The starting design is an 88-residue helical minibinder that lies with its second and third helices against bacterial ribosome-binding factor A. All structures here are modeled, and every effect on binding is a prediction drawn from them.

Target sequence: MKRIDDVVRRVIGEALLDKVADPRIGLVSVTRVEVSPEFDTARVWVTVLGDSVVRERSLAGLRSAAPFLQSEIAKAVRMRRVPRLRFLYDDAVDRGFRVDEALRGLGPETESGETGDGDGGRSDA

Starting design: MSEEKGLSEEDKEEEEREAREGRAEFLKAYLRVYNFLPPEDREYFREFIRLVLEQIEEANKRDRKISARQYRRLAEKLNRYYREVRRR

The two are predicted to dock like this:
Amino acid sequence: MKRIDDVVRRVIGEALLDKVADPRIGLVSVTRVEVSPEFDTARVWVTVLGDSVVRERSLAGLRSAAPFLQSEIAKAVRMRRVPRLRFLYDDAVDRGFRVDEALRGLGPETESGETGDGDGGRSDA
Amino acid sequence: MSEEKGLSEEDKEEEEREAREGRAEFLKAYLRVYNFLPPEDREYFREFIRLVLEQIEEANKRDRKISARQYRRLAEKLNRYYREVRRR
């Protein structure tokens, strides 16, 4: 059910920020989770602040932390079984920023929140 | 507000103080990184942090203690990130 995906996403995201201390893992955001219908695996898309070196180091740390993350899921959600976690990198945020560079014809004004007006000109994104 | 687990007035004040301190620590760390980054990296950084802040604010709706702790952890990770990008 899609609600299980959202619960697992929140549990993992909160644990990664709050409970996992592996120094290989930088600042990570969980963008999407898909739990299989059989509950045997869950695809976990993540994005990581930093370059490709930080990304690969963080992914290695995430894989090492998977058993702990599975225990956190088990505490939070009653499932027939706790899925194995498969971490996938989500580069949609990276591509979004690079698209902004490619479309530098956009003005400083925020119509969809794409331009660098973090000084308070931001529309509600 | 005192409905939560029989919180005393002292516990409630401590919770609020920790929340303020966590957010303040985050803001300091955020601005340090933001001001250090080249202008072309600032939008990416801000948008990434916005995603994390949305997650923390979802937790805040459920339990303010969770969000306070998460702001402190975010500040710690930002300070580490700052040290890494400085070395370049």

The binder's Y44 and F48 rest on a largely hydrophobic surface around target L49, while its I56, Q70, R73 and K77 gather around target L17. Salt bridges join binder R62, R69 and R88 to target E14, D18 and D51, respectively. Each candidate adds mutations to the incumbent, the best design so far, and is compared with it.

Problem: Binder I49 grazes target L27, and binder V52 grazes target L17. What follows from I to A at position 49 and V to Y at position 52?

Solution: The candidate is predicted to bind worse and has no reliable pose. Shrinking one side chain may leave a gap, or enlarging the other may crowd the interface.

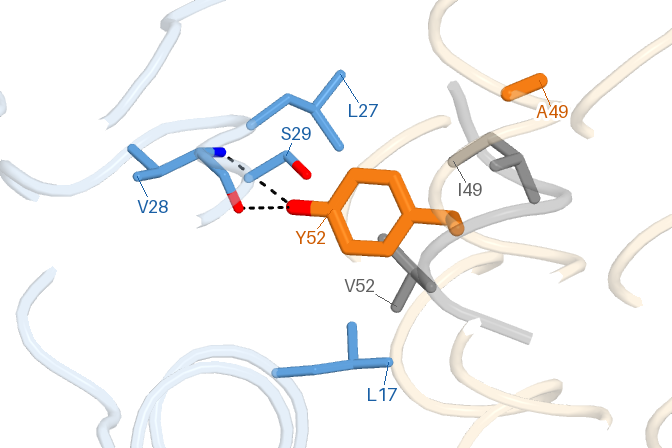
I to A at position 49 and V to Y at position 52 near target L17 and L27, with old side chains gray, new ones orange and target residues blue. Dashes in these pictures mark polar contacts in a single prediction; only those that persist from model to model count as bonds in the text.

Problem: Binder K77, in helix 3, lies against target L17 and L27. How does K to V at position 77 fare?

Solution: It is far inferior by the score, and its placement is uncertain. Valine is hydrophobic, but probably too short to replace lysine's long carbon chain between the leucines.

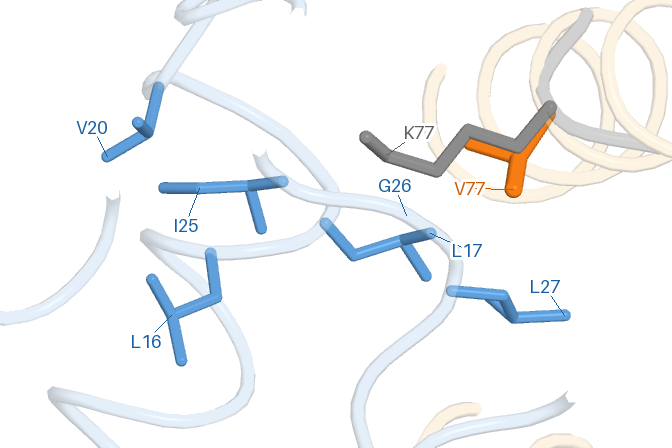
K to V at position 77, overlaid on the earlier pose, near target L17, I25, G26 and L27.

Problem: Binder E43 touches target F97, and binder R69 pairs with target D18. What about E to N at position 43 with R to H at position 69?

Solution: The score is about level, so the incumbent stays. The pose shifts, N43 has no lasting contact and H69 only brushes target D18. Neither original contact seems essential.

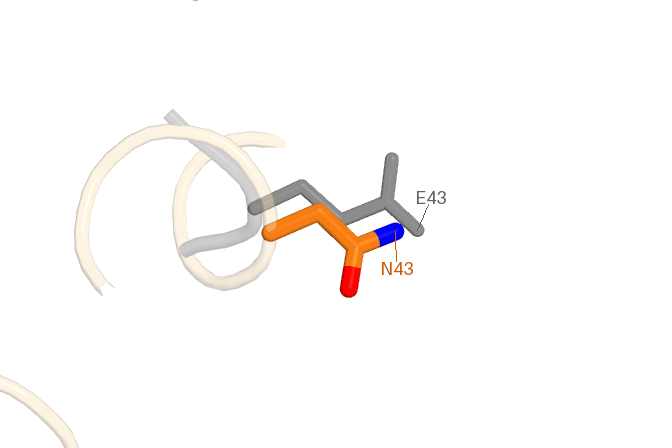
E to N at position 43, with the old binder overlaid on the new pose and no target residue close enough to draw.

Problem: Binder L74 rests on target L27. What does L to M at position 74 do?

Solution: A much weaker binder is expected, with no dependable pose. Both side chains are hydrophobic, so leucine's branched shape may be what matters.

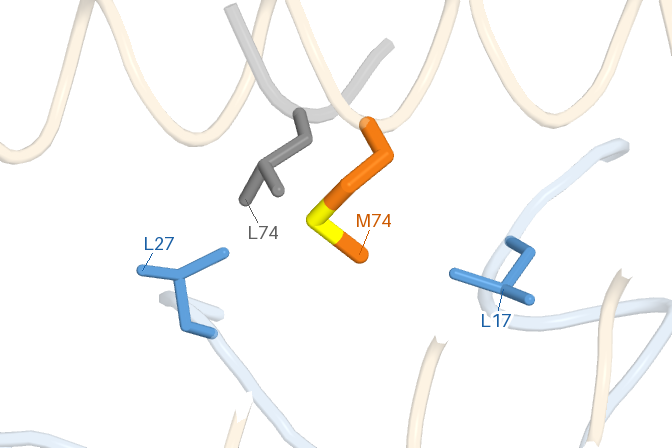
L to M at position 74, beside target L17 and L27.

Problem: Binder I66 and S67, in helix 3, have no steady target contacts. What comes of I to L at position 66 and S to A at position 67?

Solution: The candidate is far superior by the score and becomes the incumbent. L66 just reaches target E14 and D18, and A67 makes no stable contact, which hardly explains the gain. Both new residues favor helices more than the old ones, so they may steady helix 3.

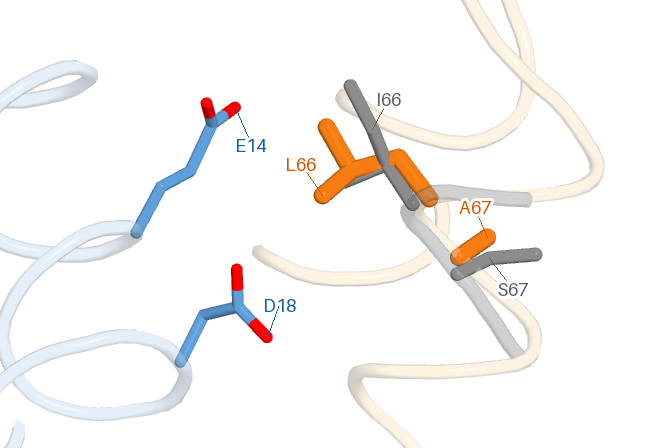
I to L at position 66 and S to A at position 67, with target E14 and D18.

Problem: Binder R46 has no regular target contact, while binder R62 bridges to target E14 near the like-charged target R10. How do R to L at position 46 and R to K at position 62 perform?

Solution: Predicted binding is much worse, and no trustworthy pose emerges. Lysine keeps the charge but lacks arginine's reach and broad hydrogen-bonding tip, though L46 could also be responsible.

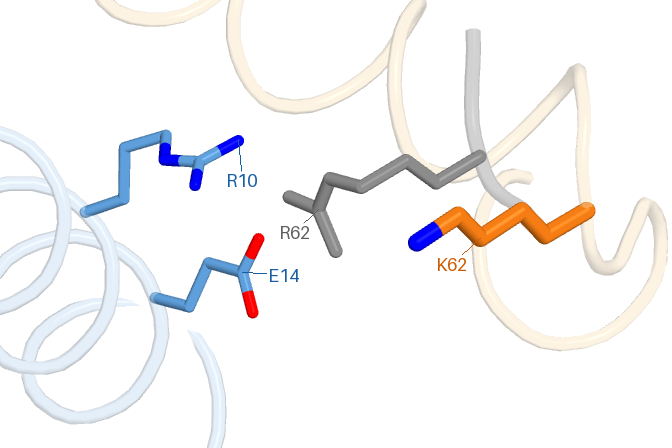
R to K at position 62, beside target R10 and E14.

Problem: Binder R62 and R69 pair with target E14 and D18. What happens with R to K at position 62 and R to N at position 69?

Solution: This candidate is expected to be a far weaker binder, and its pose is unresolved. Suspicion falls on K62, shared with the previous candidate, although it is never tested alone.

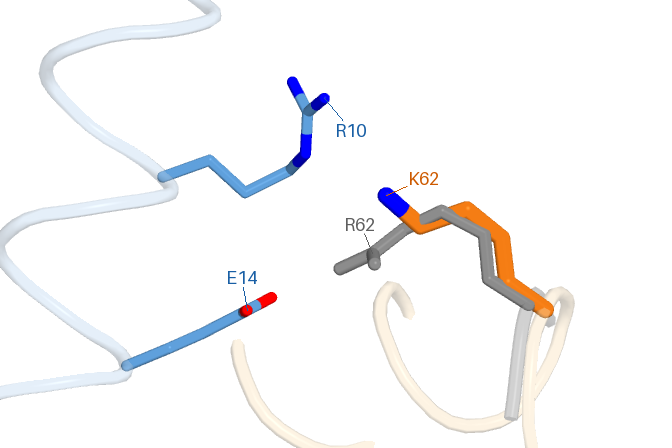
R to K at position 62, overlaid on the earlier pose, with target R10 and E14.

Problem: In the incumbent, binder L78 leans on target L27. What is the effect of L to S at position 78?

Solution: By the score, it is greatly inferior. S78 has no steady target contact, and binder E43 loses target F97. A small polar residue probably leaves a hole in the hydrophobic packing.

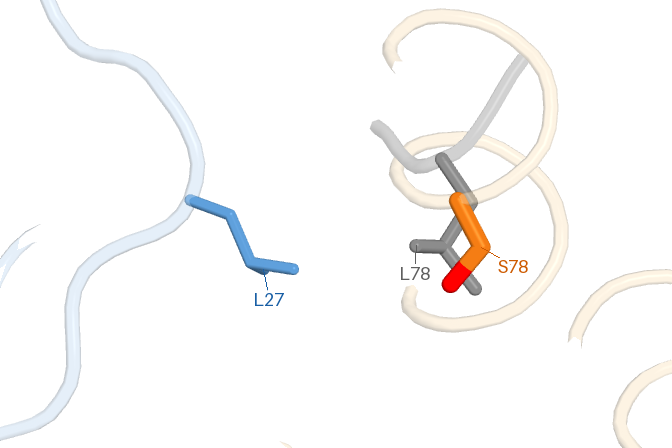
L to S at position 78, next to target L27.

Problem: Binder Q70 touches target L17, and binder K77 touches both L17 and L27. What results from Q to A at position 70 and K to E at position 77?

Solution: The candidate is predicted to bind far worse. A70 keeps target L17, but E77 keeps only L27. The pose shifts, and despite some new contacts, binder R69 and R73 lose their interactions with target D18. Shorter side chains and a reversed charge may both unsettle helix 3.

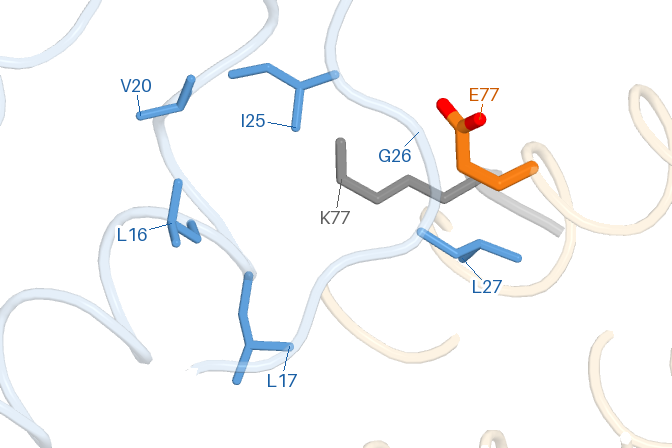
K to E at position 77, near target L17, I25, G26 and L27.

Problem: Binder E43 meets target F97, while binder R73 lies on target L17 and pairs with D18. How do E to N at position 43 and R to Q at position 73 fare?

Solution: A weaker binder is expected. N43 loses its contact, Q73 retains only target L17, and the bridge from binder E58 to target R9 disappears. Since N43 appeared earlier in a level candidate, losing the arginine is the likelier cause.

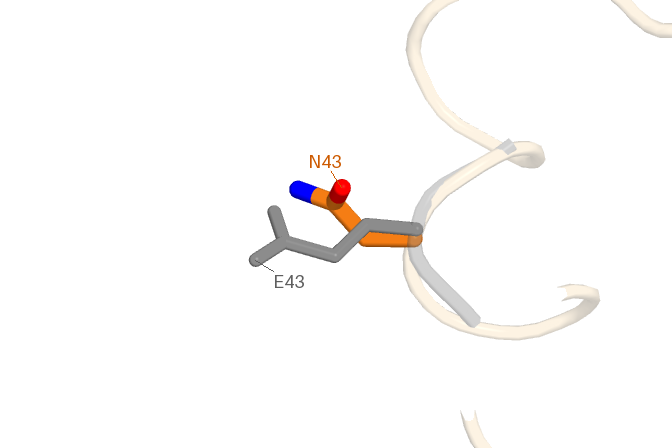
E to N at position 43, with the old binder laid onto the new pose and no target residue within drawing range.

Problem: Binder R73 contacts target L17 and D18, and binder K77 spans target L17 and L27. What about R to M at position 73 with K to R at position 77?

Solution: The pair is far inferior by the score. In a shifted pose, M73 keeps only target L17, while R77 keeps L27 and hydrogen-bonds to the backbone of target L16 and V20. Binder E58 loses its bridge to target R9. The new bonds apparently do not make up for the disrupted arrangement.

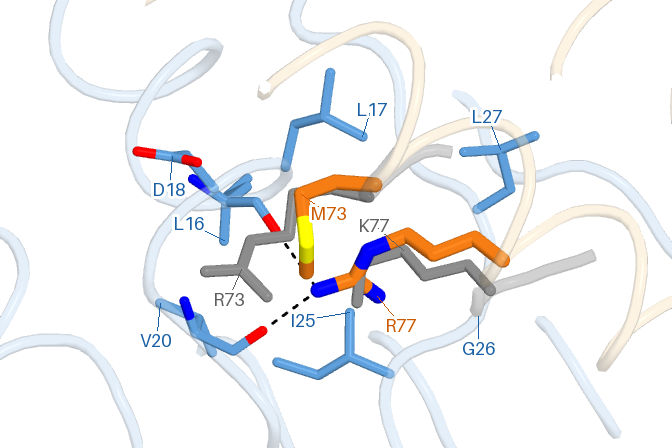
R to M at position 73 and K to R at position 77, with target L16, L17, D18, V20 and L27.

Problem: Binder Q70 sits against target L17. What does Q to M at position 70 bring?

Solution: The candidate is predicted to bind better and takes over as incumbent. M70 covers target E14 as well as L17, and binder K77 gains a hydrogen bond to the target I25 backbone, although binder R73 loses its bridge to target D18. A flexible nonpolar chain likely suits this leucine-centered surface better than an amide.

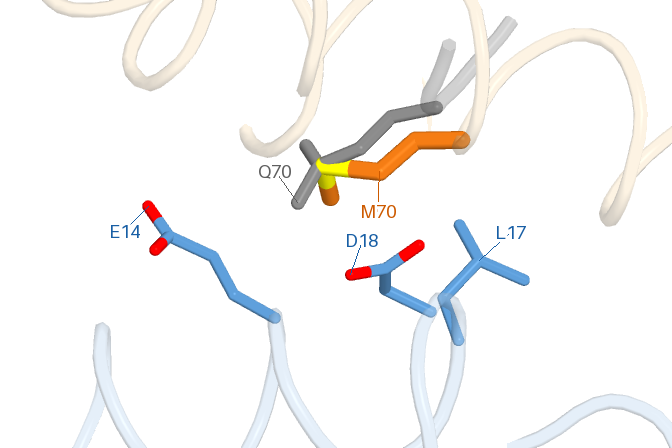
Q to M at position 70, with target E14, L17 and D18.

Problem: Binder E47 skims target V93, and binder F48 covers target L27, V28, T47, V48 and L49. What follows from E to D at position 47 and F to L at position 48?

Solution: The result is inferior by the score. D47 has no steady contact, binder L48 misses target V28, and binder Q55 loses its hydrogen bond to target G13. Leucine may fit less well than a flat ring, or aspartate may weaken the helix.

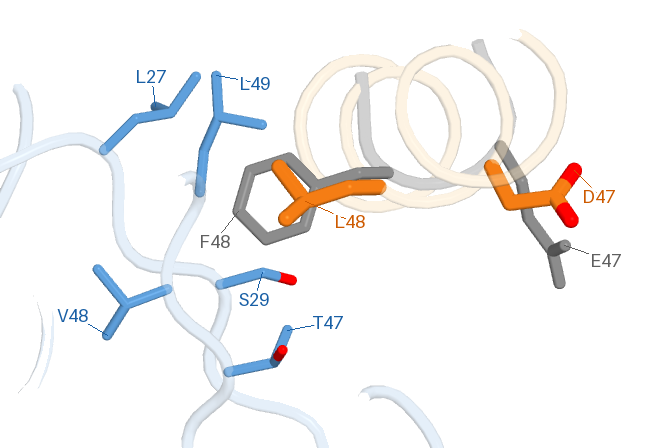
E to D at position 47 and F to L at position 48, with the old binder overlaid on the new pose, near target L27, T47, V48 and L49.

Problem: Binder Y44 hydrogen-bonds to the target V48 backbone and touches V93, D94 and F97. Binder K77 spans target L17 and L27 and bonds to the backbone of I25 and G26. How do Y to F at position 44 and K to V at position 77 perform?

Solution: Binding is predicted to be worse. F44 lies on target L49, D94 and F97, and V77 on target G26 and L27. Neither has a polar tip, so the lost hydrogen bonds are a plausible cause.

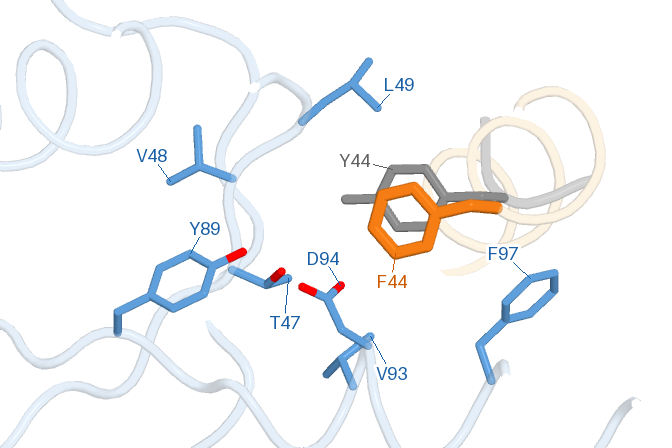
Y to F at position 44, among target V48, L49, V93, D94 and F97.

Problem: Binder E43 now has no lasting target contact. What does E to R at position 43 do?

Solution: The score barely moves, and the incumbent remains. R43 finds no steady partner either, so charge here seems to matter little.

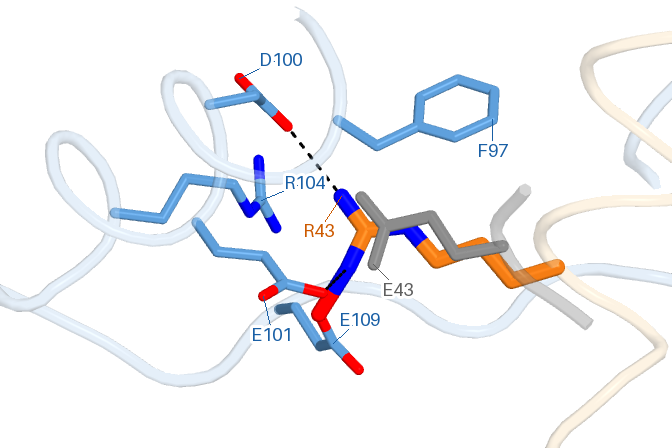
E to R at position 43, with target F97, D100, E101 and R104.

Problem: Binder E47 grazes target V93, while binder R73 rests on target L17 and bonds to the D18 backbone. What comes of E to D at position 47 and R to L at position 73?

Solution: The candidate is expected to be a much weaker binder. D47 brushes target R98, L73 touches target L17 and D18 without the hydrogen bond, and binder K77 loses its bond to target I25. Packing alone may not replace arginine, though D47 could share the blame.

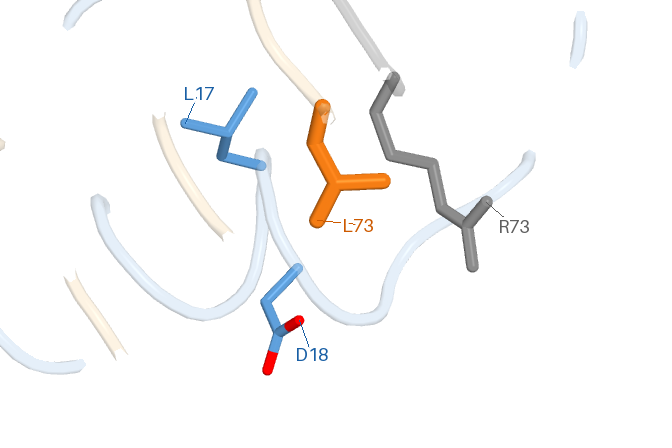
R to L at position 73, beside target L17 and D18.

Problem: Binder E84 forms a salt bridge with target R57. How does E to Q at position 84 fare?

Solution: Predicted binding is essentially unchanged, leaving the incumbent in place. Q84 makes no steady contact, suggesting that this peripheral bridge adds little.

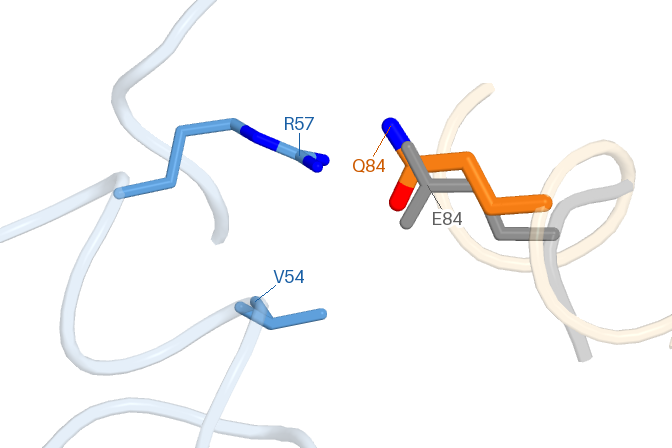
E to Q at position 84, near target V54 and R57.

Problem: Binder E43 has no steady contact, and binder F48 covers target L27, V28, T47, V48 and L49. What happens with E to G at position 43 and F to H at position 48?

Solution: A stronger binder is expected, and it becomes the incumbent. G43 grazes target F97, while H48 trades target L27 and V28 for V93. Binder I49 settles on target L27, and binder L74 moves from target L27 to L17. The smaller residues may allow closer seating, but neither can be credited alone.

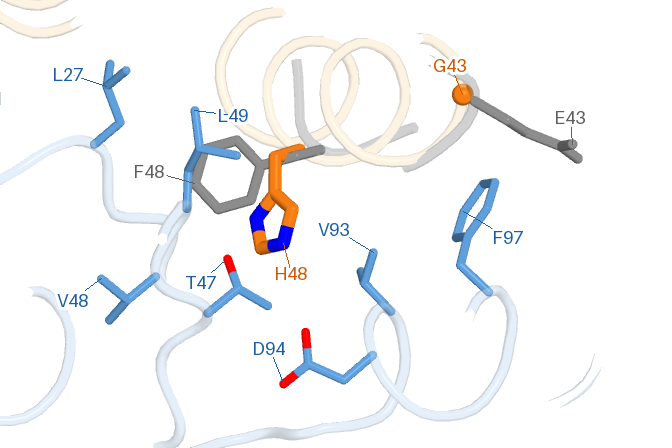
E to G at position 43 and F to H at position 48, near target T47, V48, L49, V93 and F97.

Problem: Binder Q55 hydrogen-bonds to the target G13 backbone, and binder Y81 lies on target L27 and L49. What about Q to R at position 55 with Y to E at position 81?

Solution: This pair is predicted to bind far worse. R55 puts its positive charge near target R9, E81 has no steady contact, and binder R88 loses its bridge to target D51. Repulsion and lost aromatic packing probably both contribute.

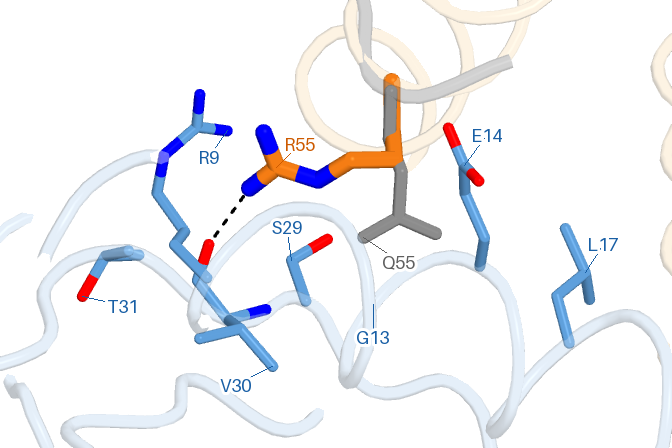
Q to R at position 55, with target R9, G13, E14 and L17.

The best design carries G43, H48, L66, A67 and M70. It is far superior to the start by the score, and its interface is predicted with confidence.

Final design: MSEEKGLSEEDKEEEEREAREGRAEFLKAYLRVYNFLPPEDRGYFREHIRLVLEQIEEANKRDRKLAARMYRRLAEKLNRYYREVRRR

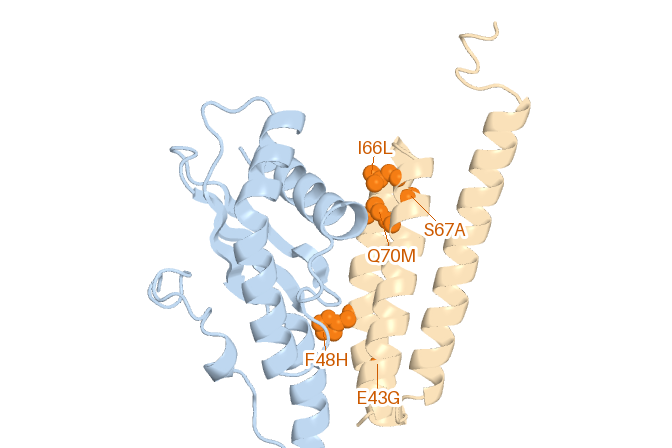
The final complex, with the target pale blue, the binder pale orange and side chains that differ from the start as orange spheres.

The predictions favor a binder that covers the target's hydrophobic surfaces. Around target L17 and L27, they favor methionine at binder position 70 and leucine at 74 and 78, supported by helix-forming residues at 66 and 67. Around target L49, V93 and F97, they favor rings at binder positions 44, 48 and 81, though that evidence comes from paired mutations.

The preferred polar residues have specific partners: binder Q55 with the target G13 backbone, R62 with target E14, R73 with target D18, and K77 with the backbone of target I25 and G26. Charge at binder positions 43 and 84 appears to matter little. The predictions argue against shortening K77 or making position 78 small and polar, and, less directly, against replacing R62 or R73, putting aspartate at 47, or placing a positive charge beside target R9.